# Side-chain edits in a minibinder against Cas2

The target was the CRISPR-associated endoribonuclease Cas2 from a Thermoprotei archaeon, or possibly one domain of it. Its site comprised an exposed strand, a neighboring helix and adjoining loops.

Target sequence: MRVVVVFDIPVGYDWLRDELRERLKDFGGVFLQRSVYEIECDWSVFEKLLRVVESVLRKGAGRVDFIFPCGKCYSGIRVIGGELD

Starting minibinder, 90 residues: SNVIYIIRIFKNGSGEMVIVRILLVADEDGDDISVSVSATDSDDNDLTVEELKNDKDSASFKVIDKDGKVLAVVEVDKKTMSASVFPVSN

Co-folded model of the target and the binder:
Amino acid sequence: MRVVVVFDIPVGYDWLRDELRERLKDFGGVFLQRSVYEIECDWSVFEKLLRVVESVLRKGAGRVDFIFPCGKCYSGIRVIGGELD
Amino acid sequence: SNVIYIIRIFKNGSGEMVIVRILLVADEDGDDISVSVSATDSDDNDLTVEELKNDKDSASFKVIDKDGKVLAVVEVDKKTMSASVFPVSN
């Protein structure tokens, strides 16, 4: 399944934001843009990720959203902006 | 059917971790949107979710801890298939 991970970590918690990024990458997270990652995994792997994210946020502050788009919704995502640089 | 599943993890003003799970399911023709909301604390204990409103266009819920304290309000817009979670400190 595909899950989009959006996080919001307050200013002053850069160490926590860095840890969260590393944990997302450990689970196969692919960078989409600032504070947004994408992961393709099954539910058993996702449950482990959820526990890891809980433990990260417990050390400080912030919030994390996991969004599970349907296949049609996912293929409808539009990228607007300059990447020709 | 169209399904949107959202999990939001946040820390309230008292430092308590709250996990809110929101499931939105549109029927085959998209005219009827069902909303399911559940919540747990960091120890996997279920939190009470009380429905405040659930009509054709929107739904609203409050998340309550074991002591009766309101931890969050969930607002769902059925027309846009979207949800917002507003933490509450008492």

The binder's first strand paired with the target strand, with Tyr5, Ile7 and Ile9 making backbone hydrogen bonds to target Phe68, Phe66 and Val64, respectively. All complexes were modeled, so structures and binding outcomes alike were predictions rather than measurements. Each step edited the best binder so far, called the reference, and was compared with it.

## Step 1: Tyr5Trp, Ile7Thr and Lys11Glu

Binder Tyr5 lay against target Trp43 and Phe68, and Ile7 against target Phe46, Phe66 and Phe68. Binder Lys11 hydrogen-bonded to the target backbone at Leu57, Arg58 and Gly60. Replacing all three reduced predicted binding. The variant could not be placed reliably, leaving each edit's share unclear.

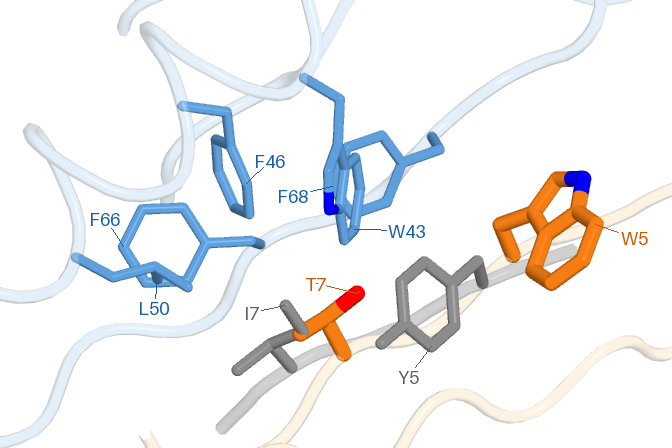
Binder edits Ile7Thr and Tyr5Trp, with old side chains in gray and new ones in orange, near target Trp43, Phe46, Phe66 and Phe68 in blue. The close-ups each come from a single predicted structure, whose polar contacts are dashed; the discussion ignores those that don't recur across predictions.

## Step 2: Tyr5Arg, Ile7Leu and Lys11Ala

The same binder residues, which met the target's aromatic patch and the end of its helix, received different replacements. By the model, this design was less likely to bind. Its placement was uncertain, although alanine could not have supplied lysine's side-chain hydrogen bonds, a possible cost.

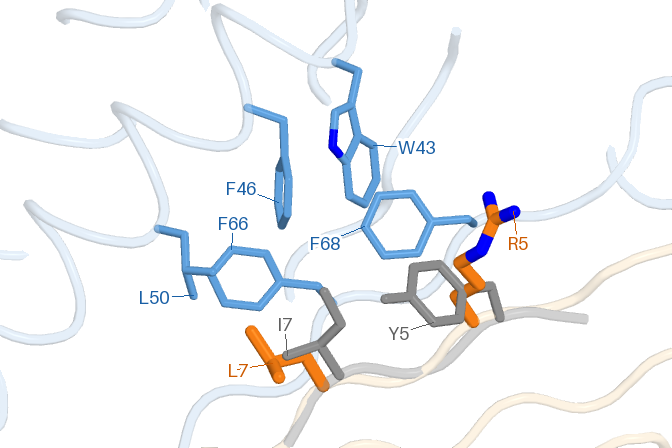
Binder edits Ile7Leu and Tyr5Arg beside target Trp43, Phe46, Phe66 and Phe68.

## Step 3: Ile9Leu, Lys11Gly and Ser42Ile

Binder Ile9 touched target Leu50, Glu54, Leu57 and Phe66, while binder Lys11 and Ser42 both hydrogen-bonded to target Arg58. Predicted binding fell with these edits, and no dependable complex emerged. Glycine may have loosened the strand as well as removing lysine's contacts, but its effect was not isolated.

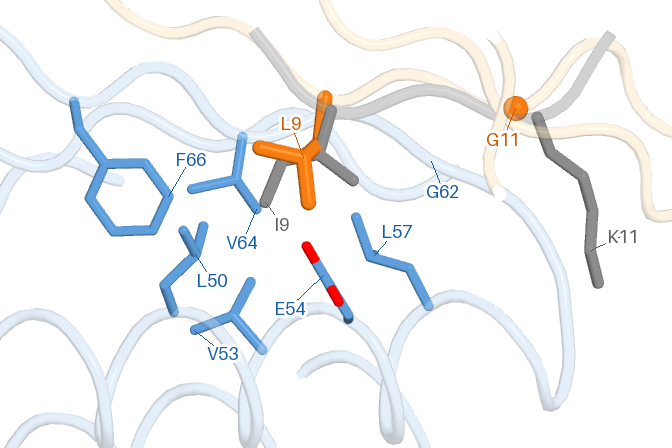
Binder edits Ile9Leu and Lys11Gly near target Leu50, Glu54, Leu57 and Phe66.

## Step 4: Ile7Glu, Ile19Leu and Arg21His

Binder Ile7 sat among the target's phenylalanines; on the binder's second strand, Ile19 met target Glu54 and Arg21 grazed target Leu50. The model rated the variant less likely to bind and gave it no clear position. Placing a carboxylate among aromatic rings was a plausible penalty.

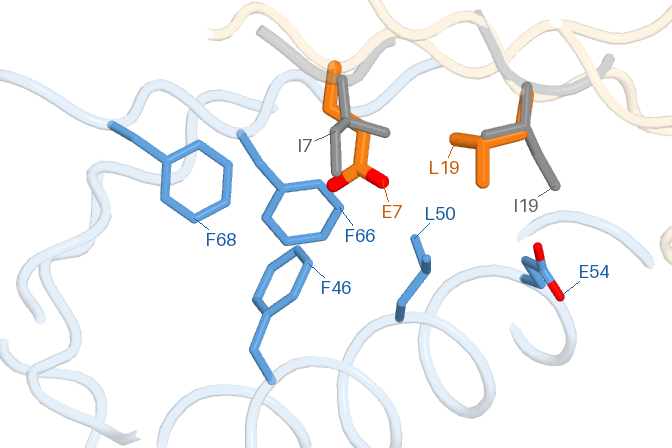
Binder edits Ile7Glu and Ile19Leu, overlaid on the earlier pose, with target Phe46, Glu54, Phe66 and Phe68.

## Step 5: Tyr5Trp

Binder Tyr5, which rested on target Trp43 and Phe68, was changed alone to tryptophan. Predicted binding was reduced. The larger ring may have fitted poorly, though the complex was too uncertain to show this.

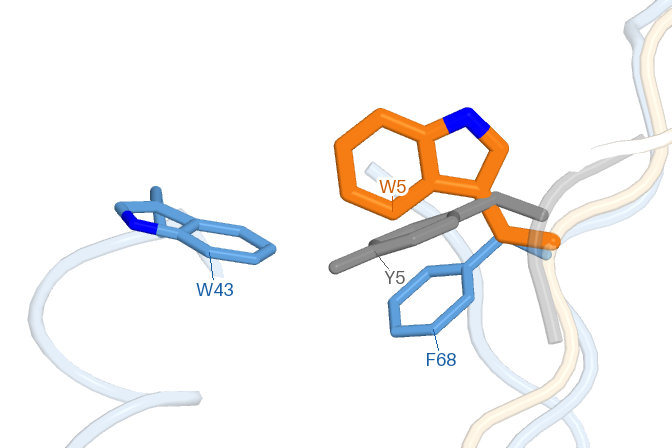
Binder edit Tyr5Trp next to target Trp43 and Phe68.

## Step 6: Asp44Thr

Asp44, in a binder loop near the like-charged target Glu54, became threonine. Predicted binding was essentially unchanged, and the starting design remained the reference. Thr44 made no persistent target contact, and the repulsion it removed had presumably mattered little.

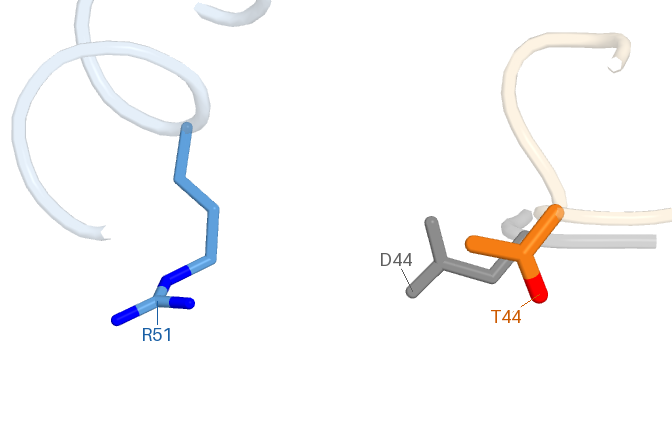
Binder edit Asp44Thr with target Arg51.

## Step 7: Val3Met, Tyr5Arg and Met17Leu

Binder Val3 brushed target Phe68 and Cys70, Tyr5 covered target Trp43 and Phe68, and Met17 touched target Glu54 and Leu57. Together the edits improved predicted binding, and the variant became the reference.

Arg5 kept tyrosine's partners and backbone hydrogen bond, consistent with arginine's ability to lie against aromatic rings. Leu17 met target Glu54 and Arg58, while Met3 only grazed target Cys70. No single edit could be credited, and Tyr5Arg had also been part of the unfavorable combination in step 2.

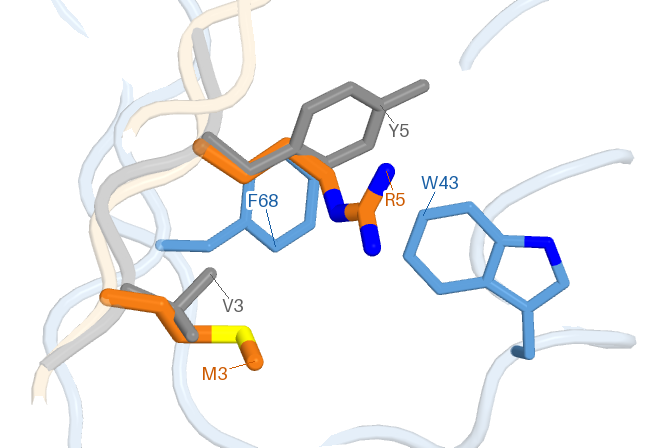
Binder edits Tyr5Arg and Val3Met near target Trp43 and Phe68.

## Step 8: Arg5Phe, Ile9Val and Ile19Tyr

Binder Arg5 contacted target Trp43 and Phe68, Ile9 touched target Leu50, Leu57 and Phe66, and Ile19 met target Glu54. The edited design was less likely to bind, by the model. Phe5 lost target Trp43 and Val9 lost target Leu50. These losses may have outweighed the gains, which included a hydrogen bond from Tyr19 to target Glu54.

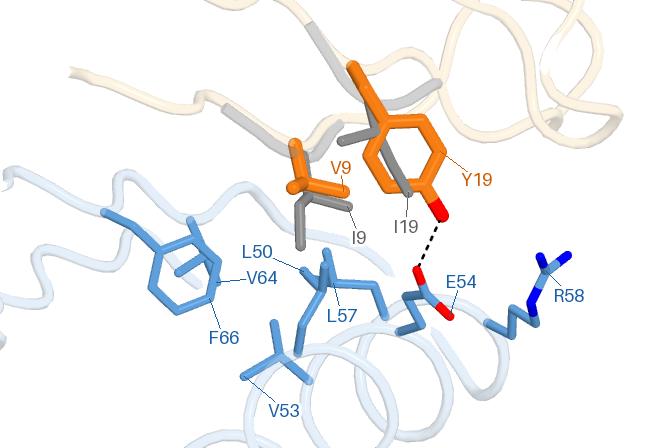
Binder edits Ile9Val and Ile19Tyr with target Leu50, Glu54, Leu57 and Phe66.

## Step 9: Ile4Val

Binder Ile4, in marginal contact with target Ile67 and Phe68, was shortened to valine. Predicted binding stayed about the same, and the edit was not kept. Val4 still skimmed target Phe68, suggesting that the missing methyl group had contributed little.

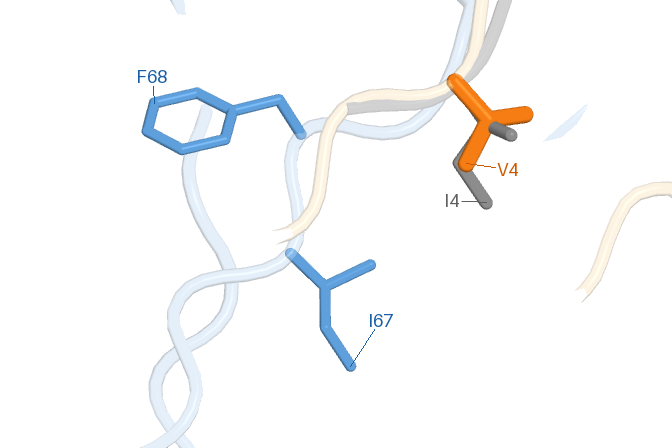
Binder edit Ile4Val beside target Ile67 and Phe68.

## Step 10: Ile9Phe

Phenylalanine replaced binder Ile9, which lay against target Leu50, Leu57 and Phe66. This single edit greatly reduced predicted binding. No reliable arrangement was found; the space between the target's helix and strand was probably too tight for a rigid ring.

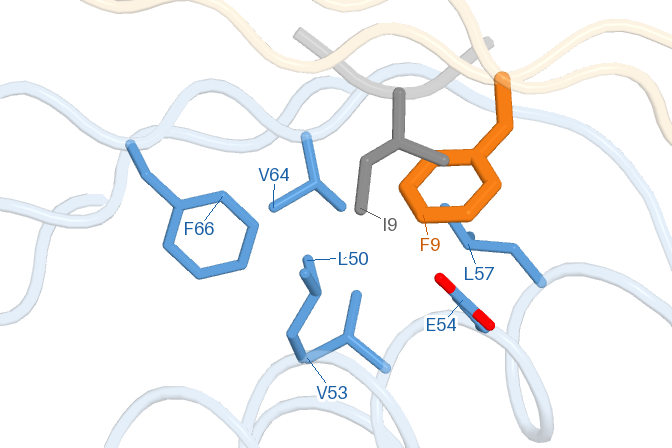
Binder edit Ile9Phe among target Leu50, Leu57, Val64 and Phe66.

## Step 11: Arg8Ser

Binder Arg8 formed a salt bridge with target Asp65 but also lay close to the positive target Arg63. With serine there, the design was far more likely to bind, by the model, and became the reference.

Ser8 hydrogen-bonded to both target residues. Target Arg63 also gained a hydrogen bond with the backbone of binder Val85 and a contact with binder Pro87. The small, neutral side chain probably relieved repulsion and let that arginine settle against the binder, more than repaying the lost salt bridge.

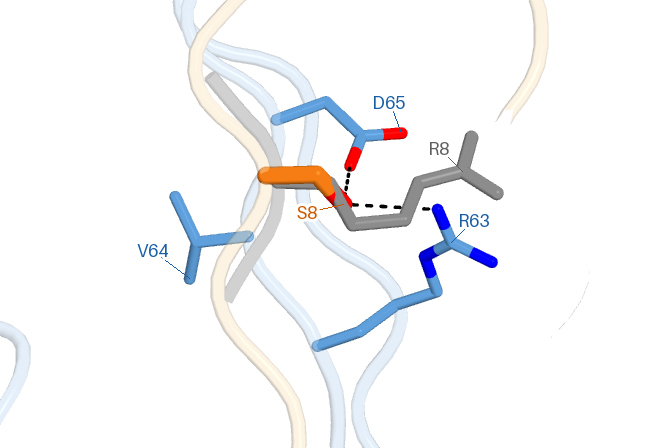
Binder edit Arg8Ser opposite target Arg63, Val64 and Asp65.

## Step 12: Phe10Asn

Binder Phe10, which only brushed target Gly62 and Arg63, became asparagine. Predicted binding declined. Asn10 pressed against target Arg63, which lost its hydrogen bond to binder Ser8 and its contact with binder Pro87. Binder Lys11 also shifted its packing from target Arg58 to Gly60. The edit seemed to disturb the network gained in step 11.

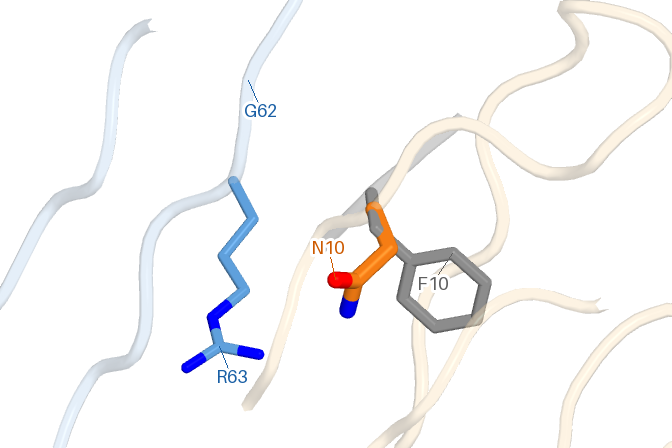
Binder edit Phe10Asn near target Gly62 and Arg63.

## Step 13: Ile7Asp, Lys11Asn and Leu17Trp

Binder Ile7 nestled among target Trp43, Phe46, Phe66 and Phe68, Lys11 capped the target helix, and Leu17 touched target Glu54 and Arg58. A large reduction in predicted binding followed the edits.

Asp7 kept its backbone pairing but lost target Trp43 and Phe46, and Asn11 lacked lysine's hydrogen bonds to target Arg58 and Gly60. New hydrogen bonds, from Asn11 to target Gly62 and Trp17 to target Glu54, apparently could not offset these losses and the charge placed in a nonpolar patch.

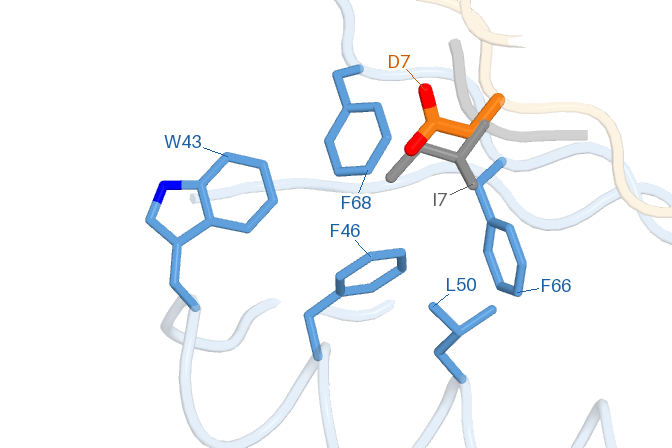
Binder edit Ile7Asp with target Trp43, Phe46, Phe66 and Phe68.

## Step 14: Arg5Phe, Ile9Thr and Leu17Arg

Binder Arg5 met target Trp43 and Phe68, Ile9 met target Leu57 and Phe66, and Leu17 met target Glu54 and Arg58. The model judged the variant much less likely to bind.

The strand pairing slipped by two residues, so that binder Met3, Phe5 and Thr9 paired with target Phe68, Phe66 and Gly62. Arg17 reached the target backbone at Arg58 and Gly60, but binder Ile7 lost target Phe46 and Phe68. The shifted register probably covered the aromatic patch less well.

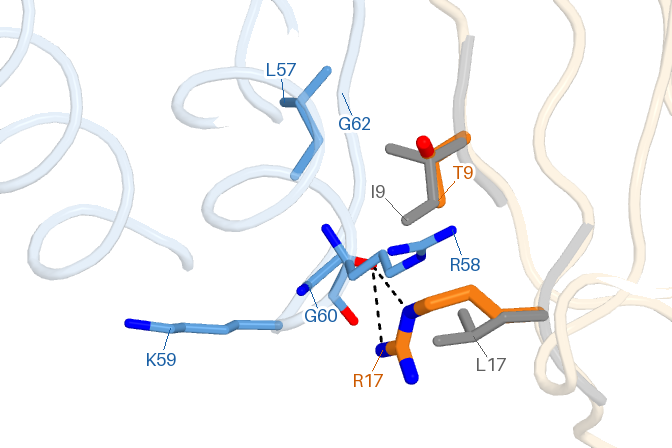
Binder edits Ile9Thr and Leu17Arg, with the old binder overlaid on the new pose, near target Leu57, Arg58, Gly60 and Gly62.

## Step 15: Ile7Asn, Leu17Ile and Arg21Leu

Binder Ile7 occupied the aromatic patch, Leu17 lay on target Glu54 and Arg58, and Arg21 just reached target Leu50. Predicted binding was sharply reduced. No trustworthy contacts could be read, but a polar residue at position 7 was again a likely contributor.

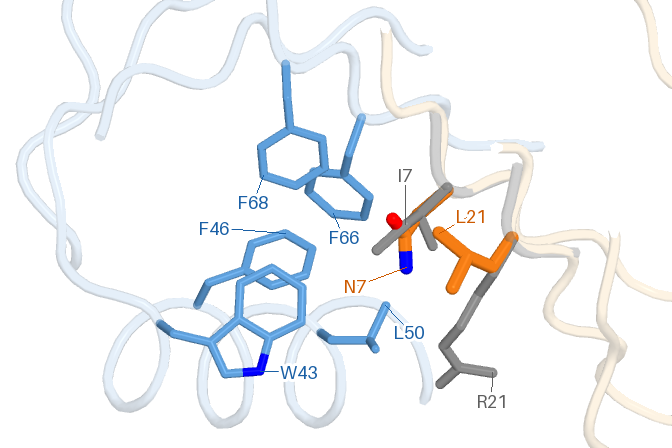
Binder edits Ile7Asn and Arg21Leu near target Phe46, Leu50, Phe66 and Phe68.

## Step 16: Ile9Val, Asn12Asp and Asp31Asn

Binder Ile9 touched target Leu57 and Phe66, whereas binder Asn12 and Asp31 had no lasting target contact. Predicted binding improved, and all three edits entered the reference.

Val9 retained target Leu57 and the backbone bond to target Val64 but lost target Phe66. Neither Asp12 nor Asn31 engaged the target steadily. The contacts did not explain the gain.

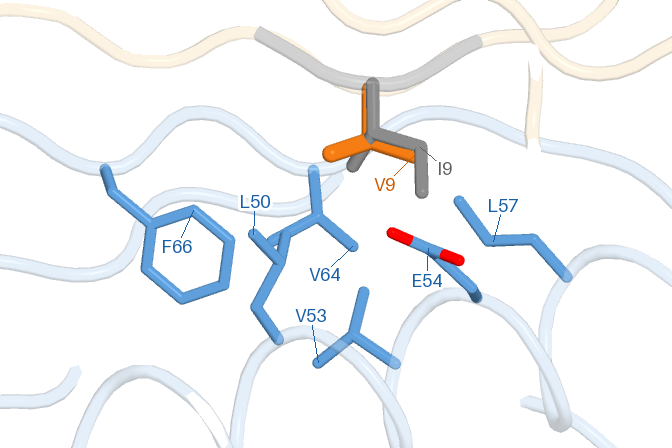
Binder edit Ile9Val beside target Leu57, Val64 and Phe66.

## Step 17: Asp44Glu

Binder Asp44, by now in a salt bridge with target Arg51, was lengthened to glutamate. By the model, the design was about as likely to bind, and the reference stood. Glu44 had no stable target partner, implying that the bridge was dispensable.

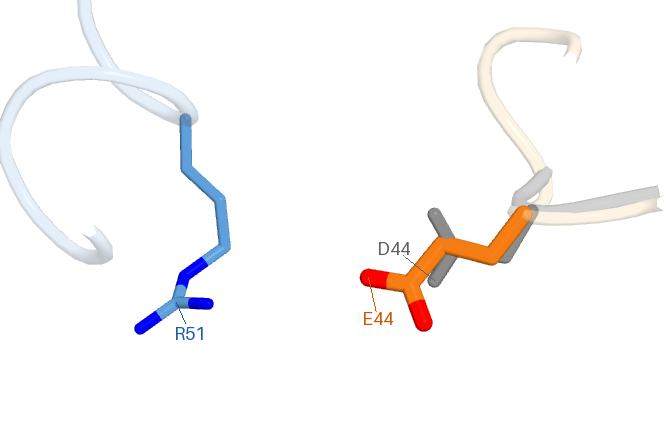
Binder edit Asp44Glu with target Arg51.

## The final design and the target's preferences

The best design came from step 16 and carried Val3Met, Tyr5Arg, Arg8Ser, Ile9Val, Asn12Asp, Met17Leu and Asp31Asn. Its interface was modeled with confidence, and its predicted binding was greatly improved over the start.

Final sequence: SNMIRIISVFKDGSGELVIVRILLVADEDGNDISVSVSATDSDDNDLTVEELKNDKDSASFKVIDKDGKVLAVVEVDKKTMSASVFPVSN

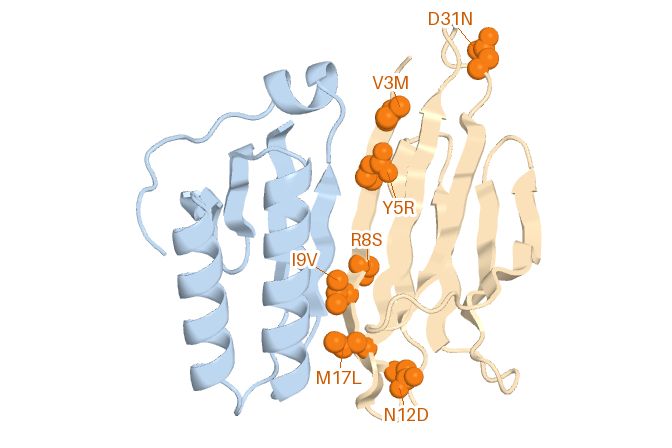
The whole final complex, with the target in pale blue, the binder in pale orange and side chains that differ from the start as orange spheres.

The predictions favored a binder strand paired in register with target Val64, Phe66 and Phe68. The clearest preference was for a small, neutral hydrogen-bonding residue, serine rather than arginine, at binder position 8, facing target Arg63 and Asp65. Binder Val85 and Pro87 supported that arrangement, and phenylalanine was preferred to asparagine at position 10.

Along the same binder strand, position 9 suited compact, branched valine or isoleucine, and position 5 accepted arginine or tyrosine against target Trp43 and Phe68. Favored designs also kept hydrophobic Ile7 in the aromatic patch and Lys11 at the end of the target helix, with Leu17 alongside, although these positions were only edited in combination. Binder positions 4 and 44 were indifferent to the edits tried. The predictions argued against tryptophan at 5 and phenylalanine at 9 and, less directly, against polar or acidic residues at 7, loss of Lys11 and a shifted strand register.